Designing a minibinder for a TRASH domain-containing protein

How can a small helical protein complement a surface that is both positively charged and aromatic? The site on this bacterial TRASH domain-containing protein is mostly helical, with arginines and lysines scattered among tyrosines. A binder must cover rings that also carry hydroxyl groups, while compensating any charges it takes out of water.

The target sequence is: MAAKKEKTCNLCGRKLPVSQFYTQKTSVGTTVYRSRCKECYRNVTKEYYWANRDMLLKRQRQQYKKRRPYLKNYYQTHREERLKYQREWYRKRRLKRADLAAQNEKEKAGAGGNS

The starting binder has 64 residues and three helices: MKLSKRSQKYLEKMMEKNPGNPEKAFDQFLDEFDDDLSSLSSDSDIIQMMVQTFPQIDELLALQ

Predicted structure:
């Protein structure tokens, strides 16, 4: 019986099953698990995207001209569903930021002690 | 850029499966993306490939 393999994400610090990590093939053909978990890759990607949005949208307009009619049609077809999701997404993001700010204040209060 | 035509079609399939929920579509797309990612050597390359799919999602969020 094979034991469960777990790996600690080098960004969030959680110990997770290896299924939560993308793989990488080595030059000799073996497969290893990457050091950062799937969730952290996705979150960093979203943060990087929003921080660089103007540049990335400008580049996409030049590179993906064929895709723009599809995206416009998708937007129009699913407009109400997309707007409902967008409002909920921003609400959740605001709550998440407030929760992280409160957690940081607790950590500062508990860590004070240079006396 | 390493995103294949097969992967682009799969992204579109996830977008249709998740109407109005483009971030869920992105997350579901990435769940099936291991083979394309496994050939990349650095975290930066992985982020850049993922970022190339996100502009399509953002256009759905931002366009009117």
């Amino acid at each position: 019986m094979a034991a469960k393999k777990e790996k600690t994400c080098n960004l969030c610090g959680r110990k997770l099953p290896v299924s939560q990590f993308y793989t990488q093939k080595t030059s000799v053909g073996t497969t290893v698990y990457r050091s950062r978990c799937k969730e952290c890759y996705r979150n960093v990607t979203k943060e990087y995207y929003w921080a660089n949005r103007d540049m990335l949208l400008k580049r996409q307009r030049q590179q993906y001209k064929k895709r723009r009619p599809y995206l416009k049609n998708y937007y129009q077809t699913h407009r109400e569903e997309r707007l409902k999701y967008q409002r909920e997404w921003y609400r959740k993001r605001r709550l998440k930021r407030a929760d992280l700010a409160a957690q940081n204040e607790k950590e500062k209060a508990g860590a004070g002690g240079n006396s | 850029m390493k995103l294949s035509k097969r992967s682009q079609k799969y992204l579109e399939k996830m977008m249709e499966k998740n109407p109005g929920n483009p971030e869920k579509a992105f997350d579901q797309f990435l769940d099936e993306f291991d083979d394309d990612l496994s050939s990349l050597s650095s975290d930066s390359d992985i982020i850049q490939m993922m970022v190339q799919t996100f502009p399509q999602i953002d256009e759905l969020l931002a366009l009117q």

Each candidate places one or two substitutions in the binder and is compared with the best design so far. All structures are computed, and the binding effects estimated from them have not been checked by experiment.

Q: What happens with S38K, in the binder's second helix?

A: Predicted binding is reduced. S38 makes a backbone-to-backbone hydrogen bond with target K25, whereas the candidate cannot be placed reliably. Lysine could in principle keep that bond, so its length or its charge near target K25 and R34 is the likelier problem.

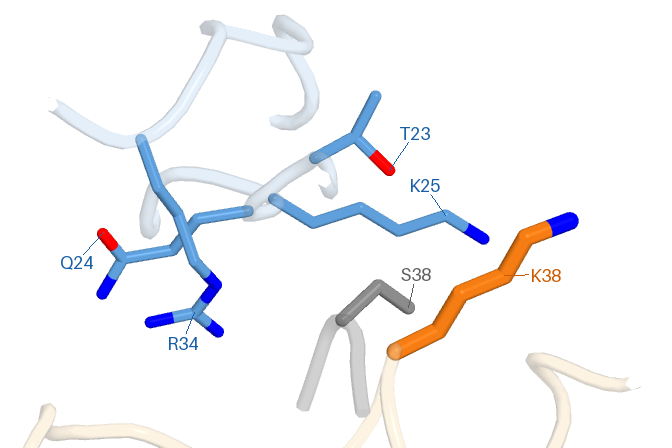
S38K is shown with the old side chain in gray, the new one in orange, and target T23, Q24, K25 and R34 in blue. Only one of the repeated predictions is pictured each time, with dashes for its possible hydrogen bonds; some don't hold up in repeat predictions, and the text doesn't count them.

Q: How does D58F, in the third helix, fare?

A: It ranks lower, with an uncertain pose. D58 forms a salt bridge with target R53, hydrogen-bonds to Y49 and lies against Y49 and W50. Phenylalanine can make neither polar interaction, and its ring apparently does not compensate.

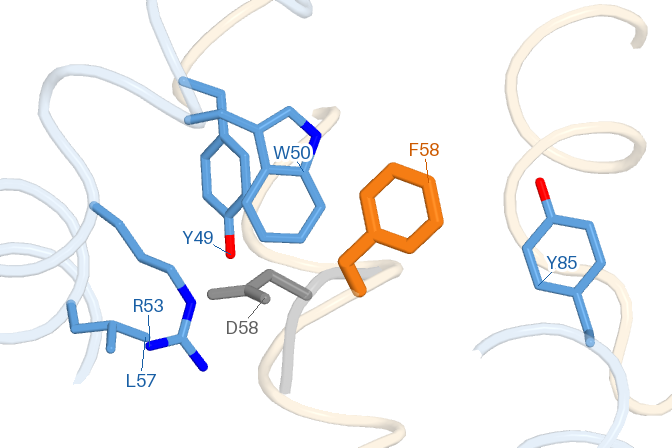
D58F is shown among target Y49, W50, R53 and L57.

Q: What follows from E16M+D43F, in the first and third helices?

A: Predicted binding is greatly reduced, and no dependable pose emerges. E16 had hydrogen-bonded to target Y70 and touched Y74, while D43 had paired with target R36 and hydrogen-bonded to Y41. Nonpolar replacements cannot supply those bonds, though either substitution could be responsible.

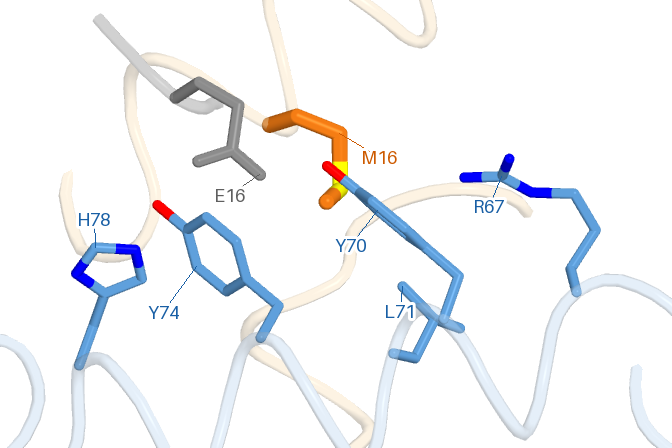
E16M appears near target R67, Y70 and Y74.

Q: What does M15Y do in the first helix?

A: The modelled interface deteriorates. M15 rests against target Y74 and hydrogen-bonds to it through the backbone. A rigid ring may fit less readily than flexible methionine, but the candidate's placement is too uncertain to tell.

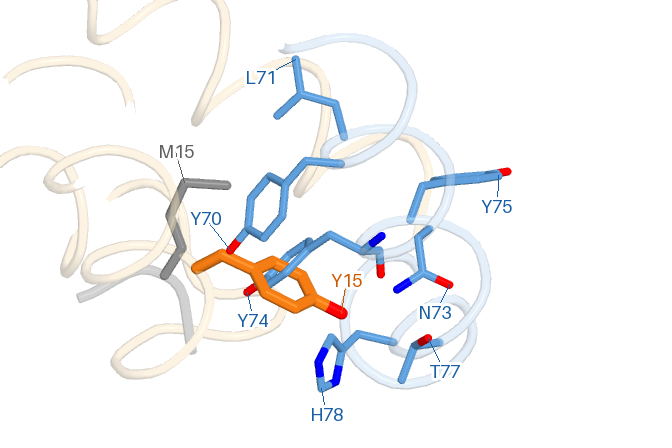
M15Y is drawn beside target Y70, Y74 and H78.

Q: How does E23Q, in the second helix, compare?

A: Predicted binding is essentially unchanged, so the starting design stays. E23 has a salt bridge with target K46 and hydrogen bonds to Y85 and W89; glutamine keeps only a contact with W89. Elsewhere, the first helix loses contacts while binder G20 and F54 gain some. The contacts do not clearly explain why the losses cost so little.

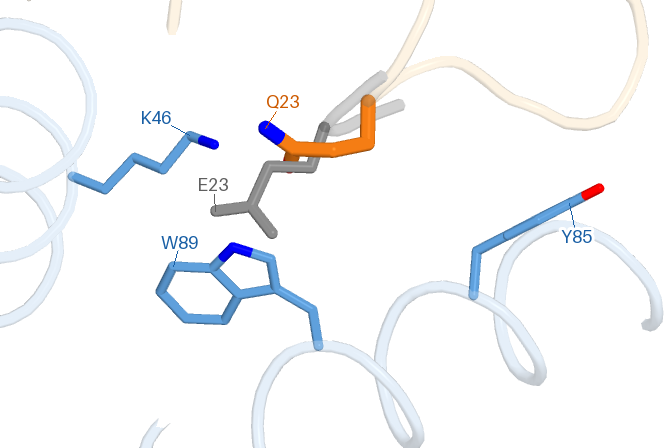
E23Q is shown with target K46, Y85 and W89.

Q: What is the effect of L37I, in the second helix?

A: The modelled interface improves, and L37I is carried forward in the best design so far. Both isomers lie against target Y22 and make a backbone hydrogen bond to target R34. Isoleucine branches closer to the backbone and may fit differently, but the contacts do not explain the gain; a few elsewhere even disappear.

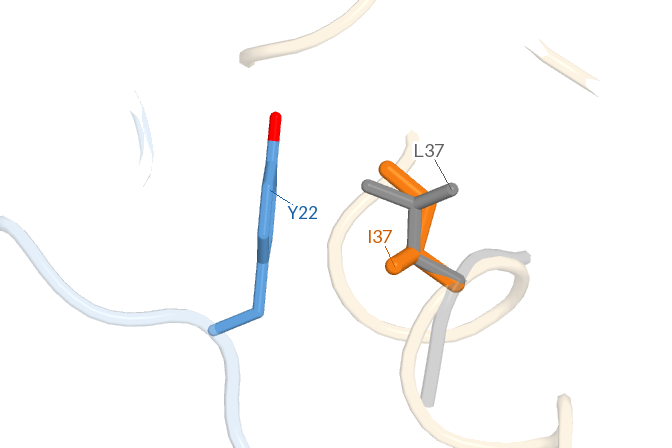
L37I is shown beside target Y22.

Q: Where does E16K+E59L, in the first and third helices, rank?

A: It ranks lower. Lysine loses the hydrogen bond from E16 to target Y70 and only grazes Y74. Leucine settles against target Q60, R61 and Y64, where E59 made only glancing contacts, but binder D43 loses its salt bridge with target R36. Removing two acids and adding a base plausibly suits this positive surface poorly.

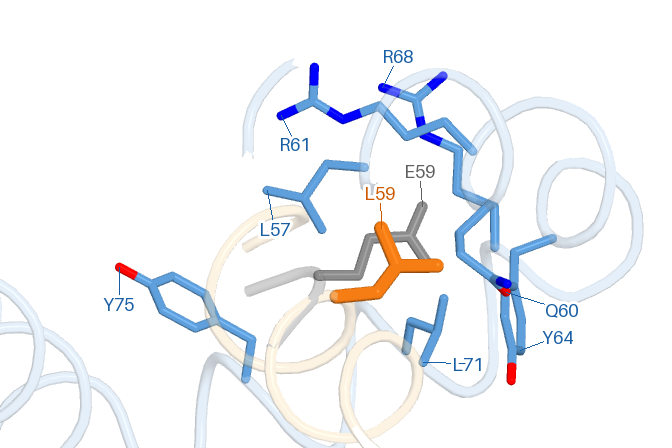
E59L appears among target Q60, R61, Y64 and R68.

Q: What comes of L30E+S38E, both in the second helix?

A: The modelled interface deteriorates sharply, leaving no trustworthy pose. In the best design so far, L30 brushes target Y22 and R42, and S38 hydrogen-bonds to target T23 and R34. Together with S38K, this suggests that position 38 dislikes long side chains of either charge, although L30E may contribute.

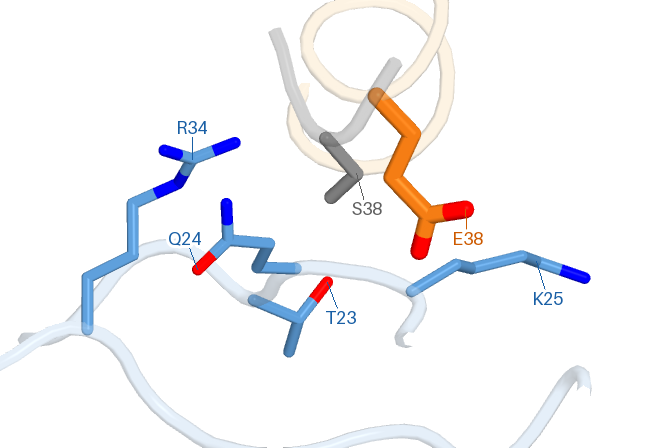
S38E is drawn with target T23, Q24, K25 and R34.

Q: How does the binder respond to E16R+D43R?

A: Predicted binding is greatly reduced, and the new contacts cannot be assigned. The candidate replaces the acids that engage target Y70, R36 and Y41. Arginine at position 43 would face target R36 with a like charge, a plausible penalty that this pair cannot isolate.

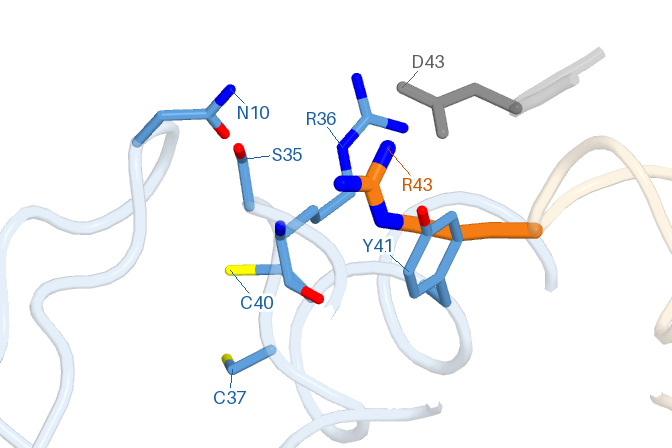
D43R is shown near target R36, C40 and Y41.

Q: What about I46M, in the third helix?

A: This candidate ranks lower. Methionine keeps the contacts of I46 with target R34 and Y41 and also reaches Y22. However, binder D27 loses its salt bridge with target R42, and binder L60 leaves target R82. Those distant losses may outweigh the local gain.

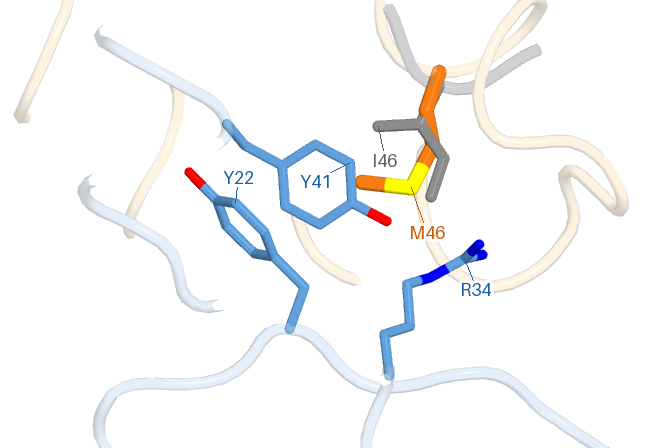
I46M appears with target Y22, R34 and Y41.

Q: What results from L30P, in the second helix?

A: Predicted binding is reduced. Leucine lightly touches target Y22 and R42, and proline only skims Y22. Binder D31 gains a salt bridge with target K38, but binder D27 loses its own with R42, and binder M50 leaves target Y22. Proline lacks the amide hydrogen a helix uses, so it may displace its neighbours.

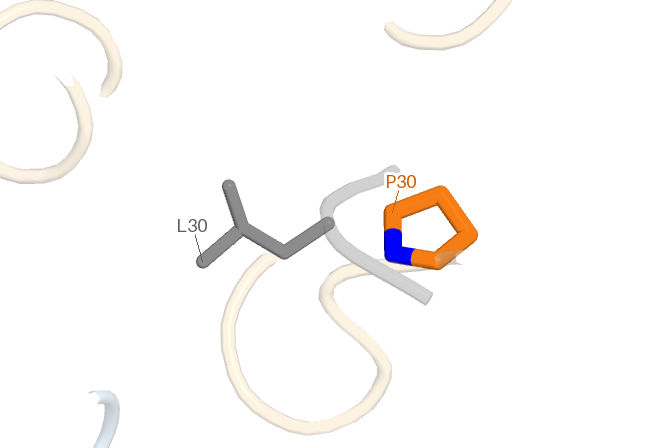
L30P is shown with no target residue close enough to draw.

Q: How does Q64R, at the binder's C-terminus, perform?

A: The modelled interface deteriorates. Glutamine hydrogen-bonds to target Q86, whereas arginine makes only marginal contact with target R61 and R68. Binder L60 and L61 also lose contacts with target R82 and Q86, suggesting that the substitution unsettles this end of the chain.

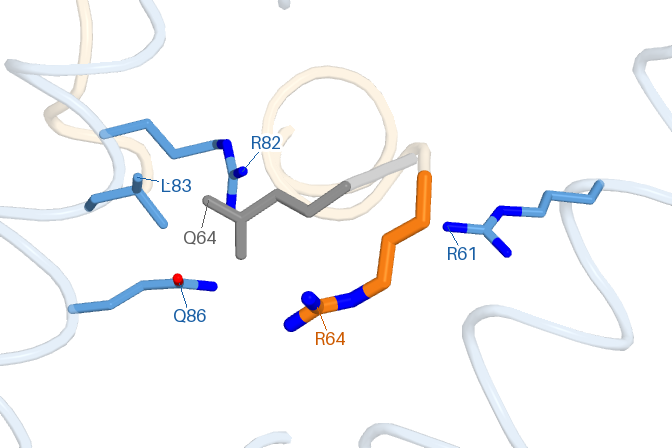
Q64R is drawn with target R61, R82, L83 and Q86.

Q: What happens with D43Q+L60I, both in the third helix?

A: The candidate ranks far lower and has no reliable placement. Glutamine lacks the charge that pairs D43 with target R36, while isoleucine reshapes a side chain resting on target Y75 and R82. All three candidates replacing D43 fall steeply, which implicates it, but each carries a second substitution.

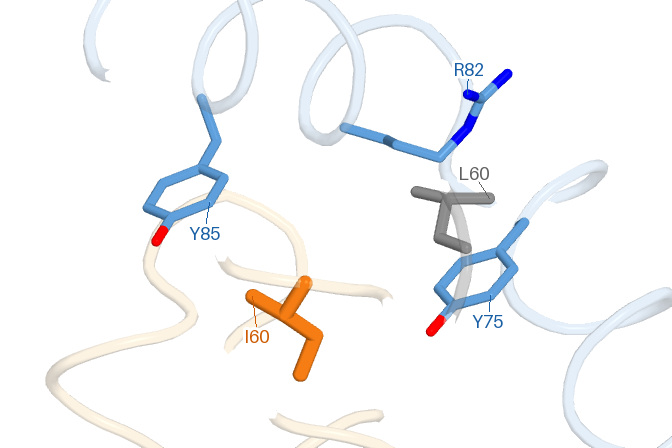
L60I is shown near target Y75, R82 and Y85.

Q: What is the outcome of Q56E, in the third helix?

A: Predicted binding is greatly reduced, with the pose left in doubt. Q56 touches target Q60 and Y64 and hydrogen-bonds to Y64. Glutamate has a similar shape but cannot donate a hydrogen bond and costs more to bury. Even this positive target may therefore prefer a neutral partner here.

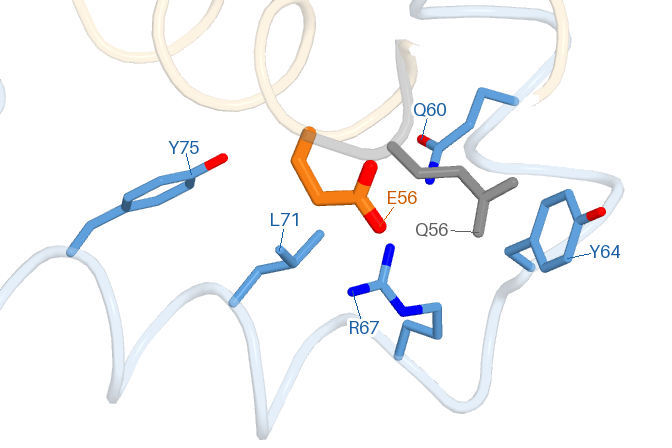
Q56E appears among target Q60, Y64 and R67.

Q: How does Q8D+M50Y, in the first and third helices, turn out?

A: The modelled interface deteriorates severely, and no convincing arrangement is found. Q8 had touched target Y64, and M50 had nestled among target Y22, Y41 and T45. Tyrosine may be too bulky for that space, though the shorter, charged D8 could also matter.

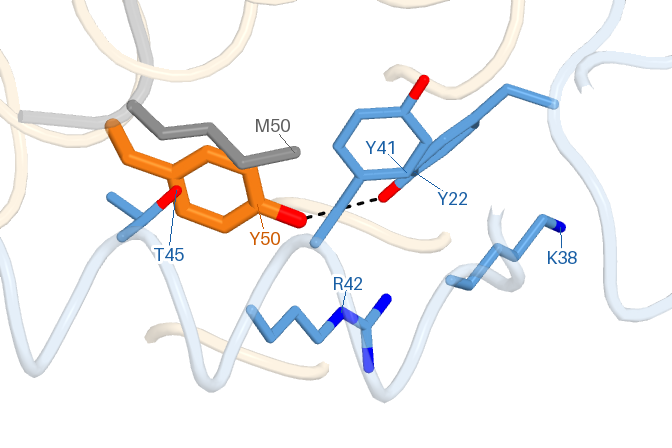
M50Y is drawn among target Y22, Y41, R42 and T45.

Q: And what does M50E do by itself?

A: It ranks far lower, without a credible pose. Methionine's flexible, nonpolar chain suits the space between target Y22, Y41 and T45. Glutamate would probably have to shed water there without adequate compensation.

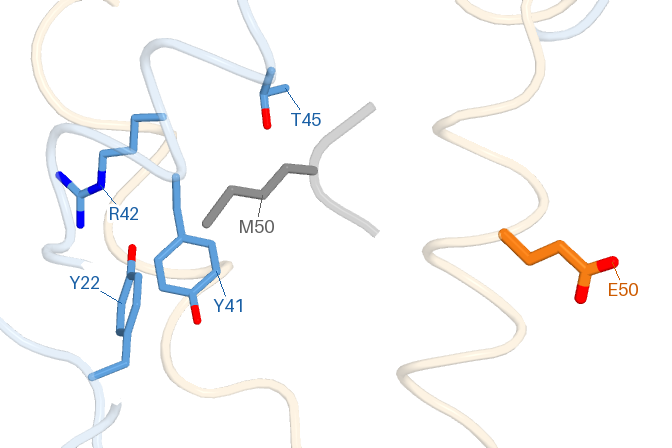
M50E is shown with target Y22, Y41, R42 and T45.

Q: What follows from E23D+P55A, in the second and third helices?

A: Predicted binding is greatly improved, and both substitutions are kept. In the best design so far, E23 only touches target Y85; aspartate instead forms a salt bridge with target K46. Alanine retains proline's contacts with target Y49 and Q60, drops the one with L56, and may regularize the helix by restoring an amide hydrogen. Binder Q56 gains a hydrogen bond to target Q60 and binder K2 one to the backbone of target Q63, while binder E12 and M15 release target Y70 and Y74. Neither substitution is tested alone, so the credit cannot be divided.

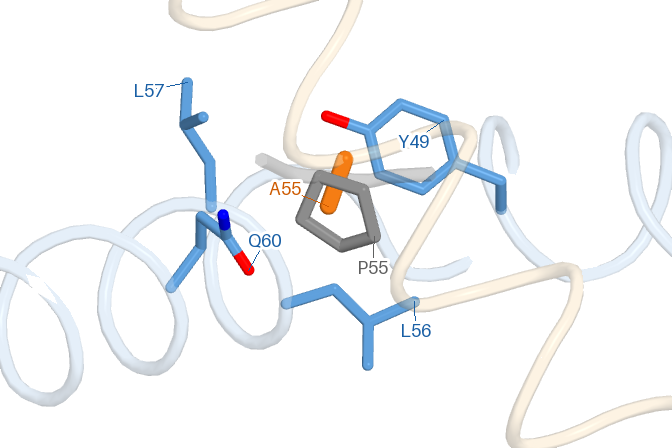
P55A appears beside target Y49, L56, L57 and Q60.

The best design overall is L37I+E23D+P55A, which ranks far higher than the start and has a confidently predicted interface. Its sequence is: MKLSKRSQKYLEKMMEKNPGNPDKAFDQFLDEFDDDISSLSSDSDIIQMMVQTFAQIDELLALQ

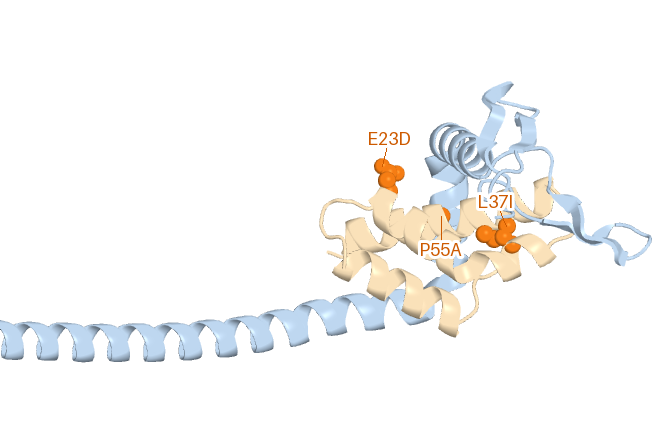
The final complex has the target in pale blue and the binder in pale orange, with the side chains of L37I+E23D+P55A as orange spheres.

The predictions favor a nonpolar strip along the binder's third helix. I46, I47, M50, V51, F54 and A55 cover the target helix bearing Y41, V44, T45, Y48, Y49 and W50, while I37 joins M50 against target Y22. Shape matters within this region: isoleucine is preferred to leucine at 37 and to methionine at 46, and methionine is the favored choice among those tried at 50.

Around that strip, the models favor acids with specific partners. Binder D23, D27, D43 and D58 pair with target K46, R42, R36 and R53, respectively, and the last two acids also hydrogen-bond to tyrosines. Binder E12, D34 and E59 add further salt bridges. Neutral polar residues suit other places, with small S38 beside target T23 and the amide of Q56 facing target Q60.

The predictions argue against exchanging D43 or D58 for aromatic residues, adding positive charge near the target's arginines and lysines, or putting proline into the second helix at position 30. They also disfavor adding acids indiscriminately: despite the target's positive charge, positions 50 and 56 are best left neutral.